Side-chain replacements in a nanobody against Ribonuclease 3

The target was Ribonuclease 3.

Target sequence: MQQLQKKLAVDFGIDFSDVSLLETAFTHTSYANEHRLLKISHNERLEFLGDAVLQLIISRYLYQTYPQFPEGEMSKMRSTFVREESLAGFARACGFDRFLRLGKGEEKSGGRNRDTILGDLFEAFLGALLLDKGIETVEDFLYQVMIPQLEVGNFERVTDYKTALQEMLQVNGEIAIRYQVISESGPAHDKTFEVEVLVNDQALGRGRGRSKKQAEQAAAKNAVEAGN

Starting nanobody, numbered sequentially along the chain: QVQLQESGGGLVQAGGSLRLSCAASGISISNHPVAWYRQTPGKQRERIAIIHPLDKIRYVDSVKGRFTISRDDAKNTMYLQMNSLIPEDTAVYYCNLQVSAYGQITNFWGRGTQVTVSS

Predicted structure:
Amino acid sequence: MQQLQKKLAVDFGIDFSDVSLLETAFTHTSYANEHRLLKISHNERLEFLGDAVLQLIISRYLYQTYPQFPEGEMSKMRSTFVREESLAGFARACGFDRFLRLGKGEEKSGGRNRDTILGDLFEAFLGALLLDKGIETVEDFLYQVMIPQLEVGNFERVTDYKTALQEMLQVNGEIAIRYQVISESGPAHDKTFEVEVLVNDQALGRGRGRSKKQAEQAAAKNAVEAGN
Amino acid sequence: QVQLQESGGGLVQAGGSLRLSCAASGISISNHPVAWYRQTPGKQRERIAIIHPLDKIRYVDSVKGRFTISRDDAKNTMYLQMNSLIPEDTAVYYCNLQVSAYGQITNFWGRGTQVTVSS
């Protein structure tokens, strides 16, 4: 555990305090089962907690970064980002796999490179980090190691609905597209905008958002979906 | 070959200011987390400031309001402006670039620059 604590401090700027919690996060059930009389804690409860904080942080990231996405699309993207293969990849990239305590049988069967086990390890670490350092540190860690890969990897920015609407209407010869704010409400730090898209002065859709740009994309999306 | 080179360290009186620079070569710092760490004798390095690629900047409490991290991607250089220095800021300061590639996270470090704050 001393090498892991040093790694966390040097590689990720994390000064982890509770060594026993860190040991628990890196303990698979197979190891605890081989040491049953010692009543060693394993990582499954920490995994449960880590799953919750991961879902929260990724959901907030998607909400803030992709305001044009409806809930269904955000849920789909979140599932892709947090699925077992993805989390196992991040555990390996962080070098966590070599610190995992496995039972001898599990080790021999290749458990140290199994996606289910490493994905669970990543979540268990997040659970332990939450308890030791709080949610801001968990978010910071994820923004350091996970979020940049999501921006670069298998994910492209989603369909620009303003552009999609323009292309769809150009097929029909209608090209006078205009967006106007029809309301804004709420306090200055938490405004909601409602925007209407007009095509040749006819209202085609409305959308809401925390910024004018977000509301415009929502209005365009609604217009595209209504015309289909 | 990736290299990071700090400059701007030295001796300064308490209450003074220093600006550290870190020039990178062999890789662009654009779109990678950049950070400053410091190390006092007998302790491990601590991260004191970081810029994430999404422009999220974080500081440890001991330097908030006194230190400012920045980057100039065109010059491939990161900076640390240190104001209102106190003797407890005496340390070796390292710049850090973290690169995620090929399923691996790699940290690149400068050689370090000594900052000494006298009372």
């Amino acid at each position: 555990m001393q090498q892991l604590q040093k790694k966390l401090a040097v590689d990720f700027g994390i000064d982890f305090s509770d060594v026993s919690l860190l040991e628990t996060a890196f303990t698979h059930t197979s190891y605890a089962n081989e040491h049953r009389l010692l009543k060693i804690s394993h990582n499954e409860r920490l995994e449960f907690l880590g799953d919750a904080v991961l879902q929260l942080i990724i959901s907030r990231y998607l909400y803030q970064t992709y305001p044009q996405f409806p809930e269904g699309e955000m849920s789909k993207m979140r599932s892709t980002f947090v699925r077992e293969e993805s989390l196992a990849g991040f555990a390996r990239a962080c070098g966590f796999d070599r610190f995992l305590r496995l039972g001898k049988g599990e080790e021999k069967s290749g458990g140290r490179n199994r996606d289910t086990i490493l994905g669970d390890l990543f979540e268990a670490f997040l659970g332990a980090l939450l308890l030791d350092k709080g949610i801001e540190t968990v978010e910071d860690f994820l923004y350091q190691v996970m979020i940049p890969q999501l921006e670069v990897g298998n994910f492209e920015r989603v369909t620009d609905y303003k552009t999609a609407l323009q292309e769809m209407l150009q097929v029909n010869g209608e090209i006078a597209i205009r967006y106007q704010v029809i309301s804004e409400s709420g306090p200055a730090h938490d405004k909601t905008f409602e925007v209407e898209v007009l095509v040749n002065d006819q209202a085609l859709g409305r959308g809401r958002g925390r910024s004018k740009k977000q509301a415009e994309q929502a209005a365009a999306k609604n217009a595209v979906e209504a015309g289909n | 070959q990736v290299q990071l080179q700090e400059s701007g360290g030295g001796l300064v009186q308490a209450g003074g200011s220093l600006r550290l620079s870190c020039a990178a070569s062999g890789i662009s710092i654009s779109n990678h987390p950049v950070a400053w760490y410091r190390q006092t004798p007998g302790k491990q390095r601590e991260r004191i400031a970081i810029i994430h690629p999404l422009d999220k900047i974080r500081y440890v409490d001991s330097v908030k309001g006194r230190f400012t991290i920045s980057r100039d991607d065109a010059k491939n250089t990161m900076y640390l402006q240190m104001n209102s220095l106190i003797p407890e800021d005496t340390a070796v300061y390292y710049c850090n670039l973290q690169v995620s590639a090929y399923g691996q996270i790699t940290n690149f470090w400068g050689r370090g620059t000594q900052v000494t704050v006298s009372s």

All structures and binding effects described here were computed, and none was measured.

1. Gly103Ala was predicted to leave binding about where it was in the starting design. The CDR3 glycine had only grazed the target's Arg92 and Ala93, and alanine sat just as loosely against Gly89 and Ala93. The extra methyl group apparently found little to hold, and it was not kept.

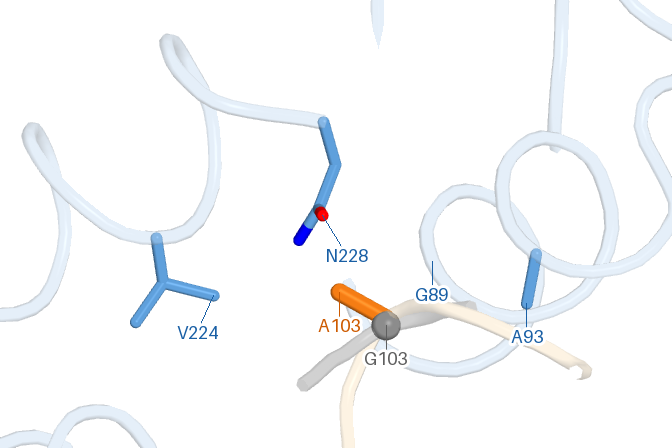
Gly103Ala near target Gly89 and Ala93, with the old side chain in gray, the new one in orange and target residues in blue. Each close-up shows one of several predicted models, with close polar atoms joined by dashes; the description keeps to bonds found in a majority of the models.

2. Lys56Leu, Ser100Thr and Gly103Ala together made no real difference to predicted binding. In CDR2, Leu56 gave up a salt bridge to the target's Glu139 but still lay against Tyr143. In CDR3, Thr100 gained packing and a backbone hydrogen bond to target Gln149, while Ala103 stayed peripheral. These changes may have cancelled out or each mattered little, and the starting design remained the best so far.

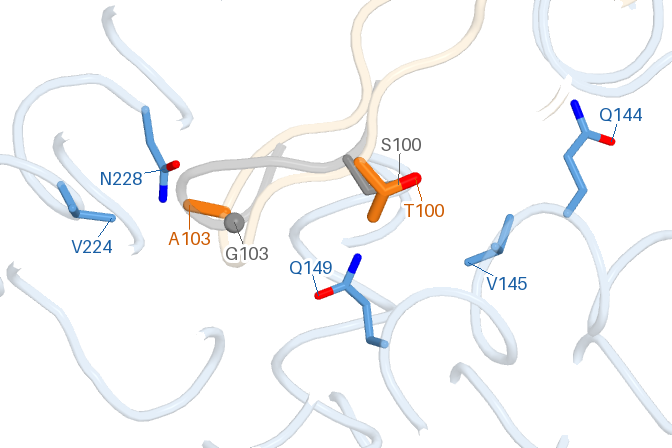
Ser100Thr and Gly103Ala, with target Gln144, Val145 and Gln149.

3. The design with Gln98Glu, Gln104Asn and Ile105Ser, all in CDR3, was expected to bind far less avidly than the best design so far. It had no reliable pose, so only the old contacts offered clues. Gln98 had hydrogen-bonded to the target's Gln144 and the backbone of Asp11, and glutamate would bring negative charge near that aspartate. Serine would shrink the nonpolar surface that Ile105 had laid against target Ala93 and Val145. Gln104 had made little contact.

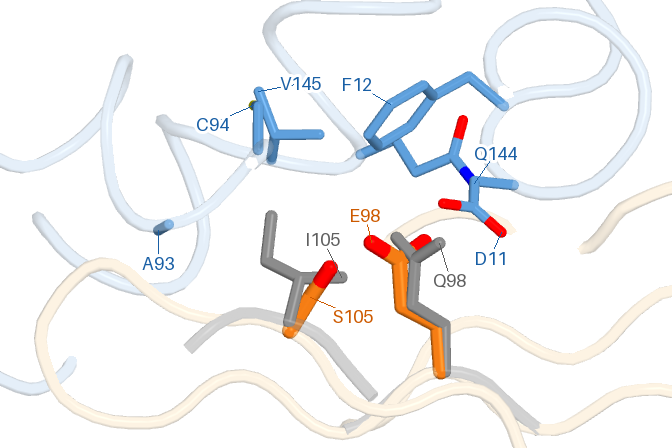
Gln98Glu and Ile105Ser laid onto the earlier pose, with target Asp11, Ala93, Gln144 and Val145.

4. Against the best design so far, Leu54Phe was predicted to give an essentially unchanged binder. Both CDR2 side chains rested on the target's Tyr143, with the ring exchanging contact at Tyr61 for contact at Glu151. The site seemed to accept either hydrophobic residue, and leucine stayed.

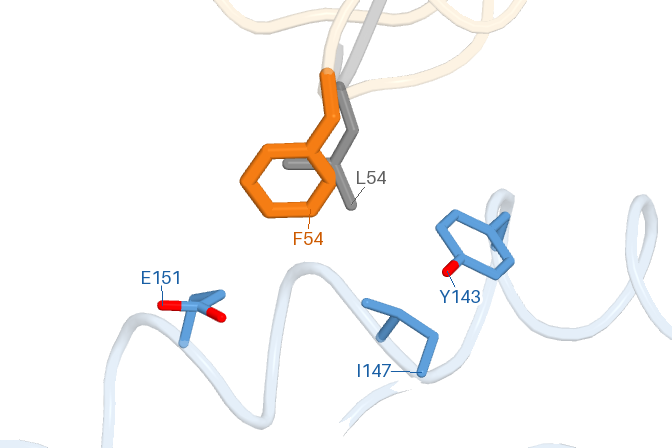
Leu54Phe beside target Tyr143, Ile147 and Glu151.

5. His52Tyr, Lys56Asn and Asn107Gln together lowered computed affinity sharply, and the nanobody could not be placed with confidence. His52, in CDR2, had fitted among the target's Asp140, Tyr143 and Gln144, where tyrosine may have been too large. Asn56 lacked the charge for the salt bridge to target Glu139, and lengthening CDR3's Asn107 could have disturbed its hydrogen bond to target Asp11. No single replacement could be blamed.

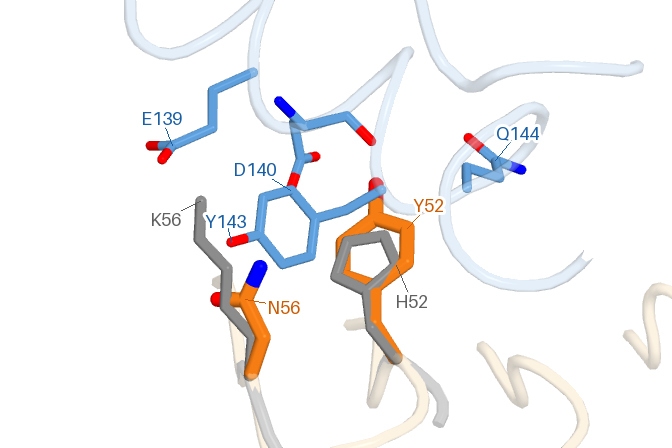
His52Tyr and Lys56Asn laid onto the earlier pose, with target Glu139, Asp140, Tyr143 and Gln144.

6. The prediction for Ile50Val, Arg58Gly and Asn107Tyr was that they weakened binding. No dependable pose emerged. Arg58, in CDR2, had formed salt bridges with the target's Glu136 and Asp140, which glycine could not replace. That loss was a plausible cause, but it could not be separated from trimming Ile50 or altering Asn107, the partner of target Asp11.

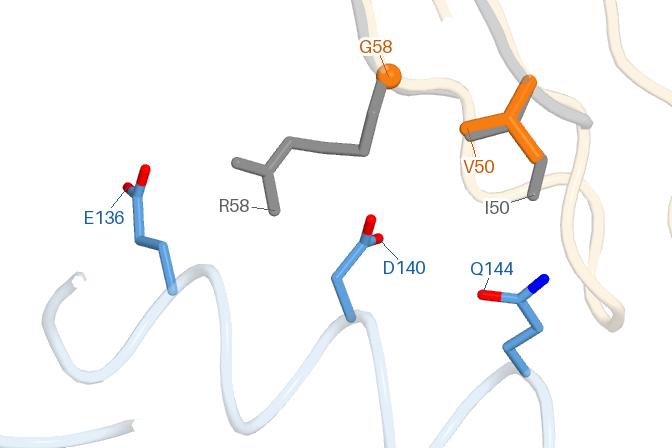
Arg58Gly and Ile50Val laid onto the earlier pose, with target Glu136, Asp140 and Gln144.

7. With Ile50Tyr, Leu54Ile and Arg58Lys, all in CDR2, the nanobody was expected to bind much less avidly than the best design so far. Its placement was uncertain, leaving the cause open. Tyrosine may have crowded target Gln144, isoleucine may have fitted target Tyr61 and Tyr143 poorly, or lysine may have bridged the two acidic residues less well than arginine's broad guanidinium group.

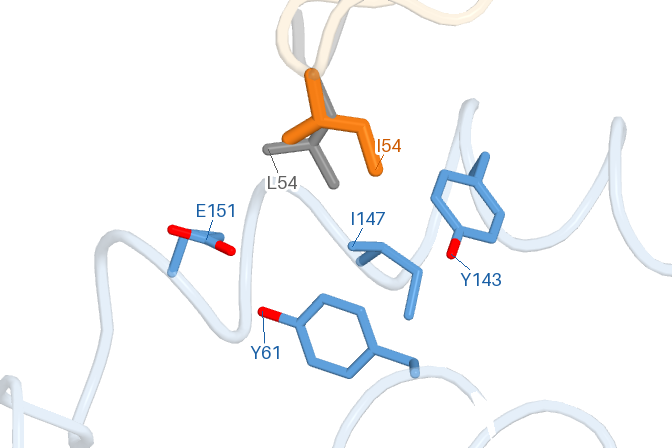
Leu54Ile laid onto the earlier pose, with target Tyr61, Tyr143, Ile147 and Glu151.

8. Ile50His alone was predicted to leave the nanobody a poorer binder, with no trustworthy pose. Ile50 had only brushed the target's Gln144, so lost contacts did not explain the result. A nonpolar residue here may have supported neighboring binder side chains.

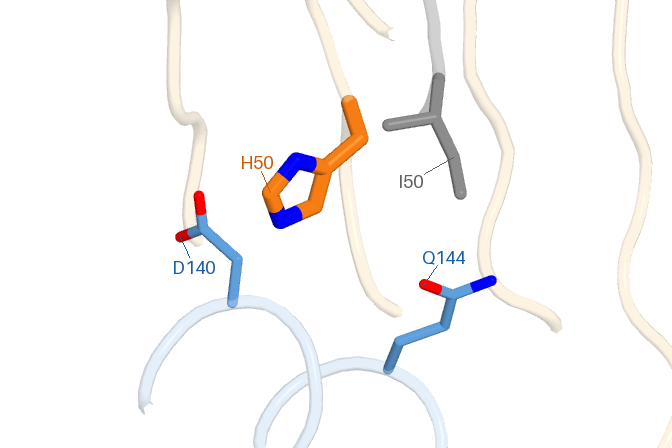
Ile50His near target Asp140 and Gln144.

9. Lys56Ile, Gln98Leu and Gln104Arg together raised computed affinity greatly over the starting design. Leu98 traded glutamine's hydrogen bonds for packing against the target's Phe12, while still touching Gln144. Ile56 lost the salt bridge to target Glu139 but stayed on Tyr143, and Arg104 only skimmed target Gln149. The pose shifted: the binder's Ser100 and framework Tyr37 gained hydrogen bonds to the backbones of target Val145 and Gly13, respectively, and its Pro53 left target Pro148. A better nonpolar fit at position 98 was a plausible contributor, though no replacement was tested alone. All three were carried forward.

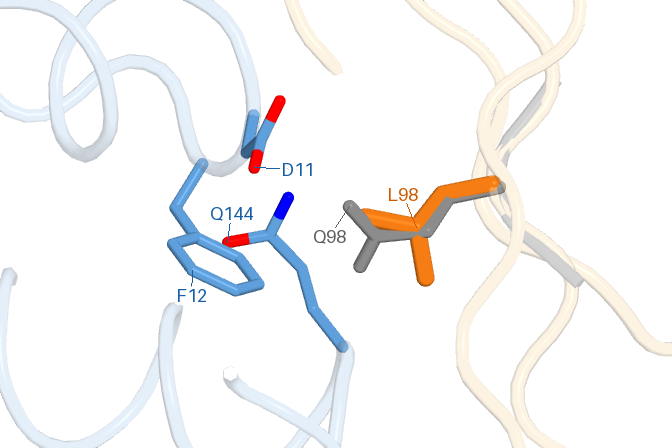
Gln98Leu with target Asp11, Phe12 and Gln144.

10. Ser100Ala was predicted to weaken binding greatly relative to this new best design. Serine had hydrogen-bonded to the target's Gln149 and the backbone of Val145. Alanine touched both residues but made neither bond, and the bond from binder Tyr37 to target Gly13 also disappeared. The hydroxyl group therefore appeared to be an important anchor for CDR3.

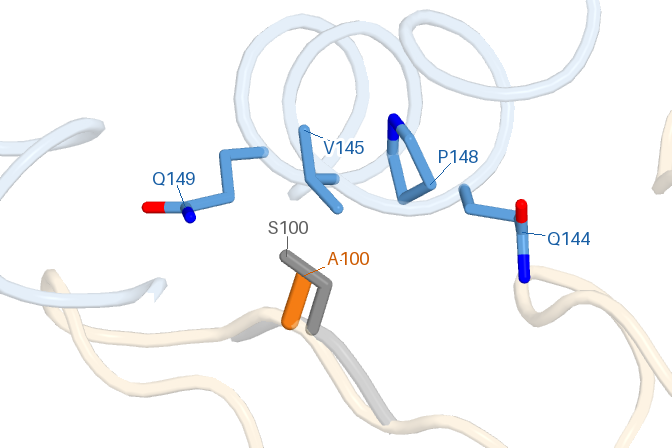
Ser100Ala with target Gln144, Val145, Pro148 and Gln149.

11. Tyr102Leu, in CDR3, made modelled binding weaker and was dropped. Tyrosine and leucine each made only glancing contact with the target's Gln149, so the contacts did not account for the difference.

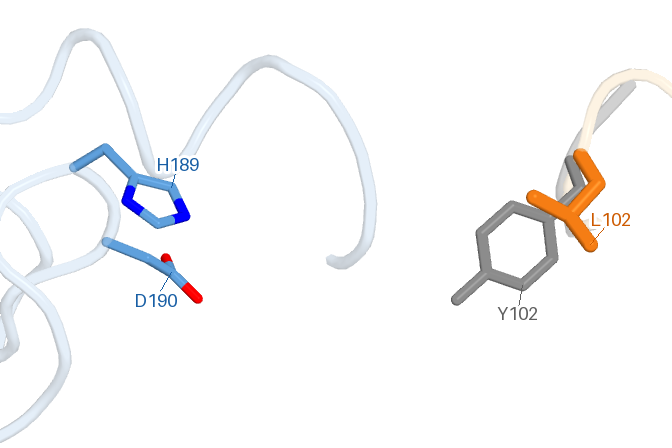
Tyr102Leu with target His189 and Asp190.

12. The design with His52Leu was expected to bind more avidly than the best design so far. Leucine gave up histidine's hydrogen bond to the target's Asp140 and its contact with Tyr143, but still lay against Asp140 and Gln144. The binder's Pro53, Arg58 and Tyr102 gained packing against target Tyr143, Glu136 and Val152, respectively. Salt bridges from binder Arg47 to target Asp140 and from binder Arg58 to target Glu139 were lost, as was Tyr37's bond to target Gly13. Improved packing seemingly outweighed these polar losses, and Leu52 was carried forward.

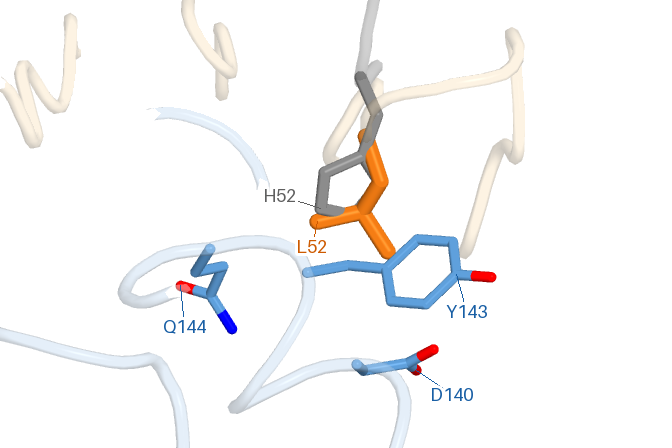
His52Leu among target Asp140, Tyr143 and Gln144.

13. Against the best design so far, Leu98Lys was predicted to give a far poorer binder. Lysine hydrogen-bonded to the backbone of the target's Asp11, as glutamine once had, but lost the contact with Phe12. The pose shifted, and binder Tyr102 came away from target Val152, Glu167 and Met168. This suggested that nonpolar packing at position 98 was worth more than a hydrogen bond.

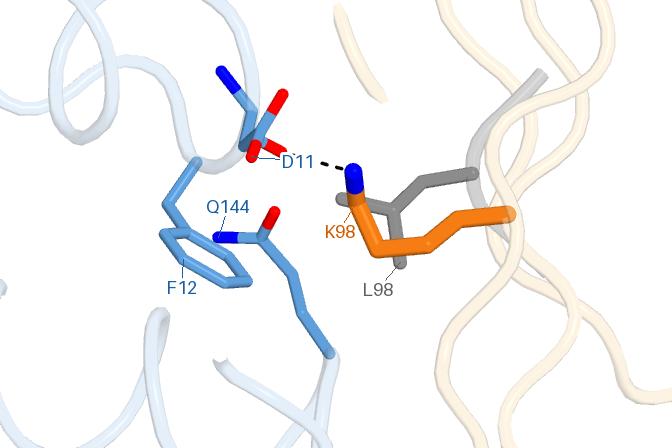
Leu98Lys with target Asp11, Phe12 and Gln144.

14. Pro33Leu, Arg58Trp and Tyr102Val together lowered computed affinity steeply and left the pose unresolved. Tryptophan could not reproduce Arg58's salt bridges, and valine was probably too short to cover target Val152, Ala164, Glu167 and Met168 as Tyr102 had. Pro33 had made little contact, though it may have shaped CDR1. Their separate effects remained unknown.

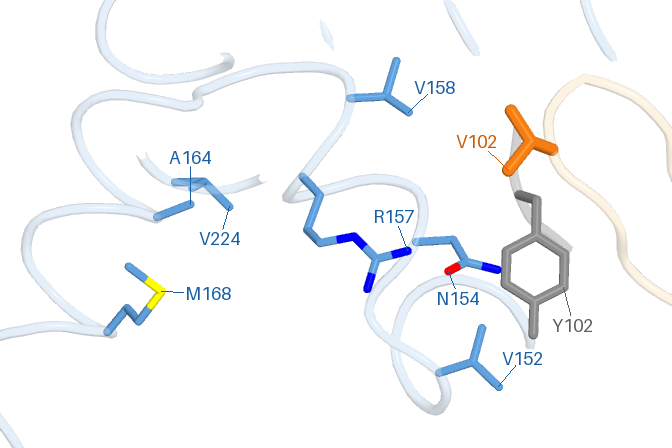
Tyr102Val with target Val152, Ala164 and Met168.

The best design overall was design 12, which carried His52Leu, Lys56Ile, Gln98Leu and Gln104Arg and was predicted to bind far better than the starting nanobody.

Final sequence: QVQLQESGGGLVQAGGSLRLSCAASGISISNHPVAWYRQTPGKQRERIAIILPLDIIRYVDSVKGRFTISRDDAKNTMYLQMNSLIPEDTAVYYCNLLVSAYGRITNFWGRGTQVTVSS

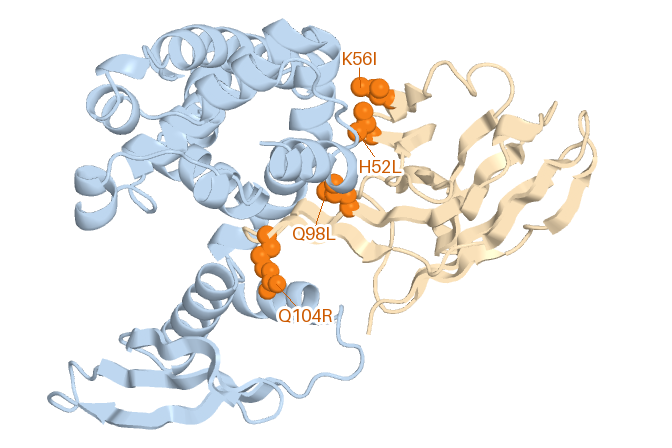
The whole final complex, with the target in pale blue, the binder in pale orange and side chains that differ from the start as orange spheres.

The predictions favored a binder with aliphatic side chains around the target's Phe12, Tyr143 and Gln144, particularly Leu52 and Leu98. Position 54 accepted leucine or phenylalanine, and position 56 did not need a charge. Around this patch, the favored design used the Ser100 hydroxyl at target Val145 and Gln149, a positive Arg58 at target Glu136 and Asp140, an aromatic Tyr102 near target Val152 and Met168, and a nonpolar Ile105 at target Ala93. Support for Arg58 and Ile105 came only from contacts and combined replacements. Framework Tyr37, Arg47 and Trp109 held the target's Val10 to Gly13 stretch and were never varied. The predictions argued most directly against lysine at binder position 98 and alanine at 100, followed by histidine at 50 and leucine at 102.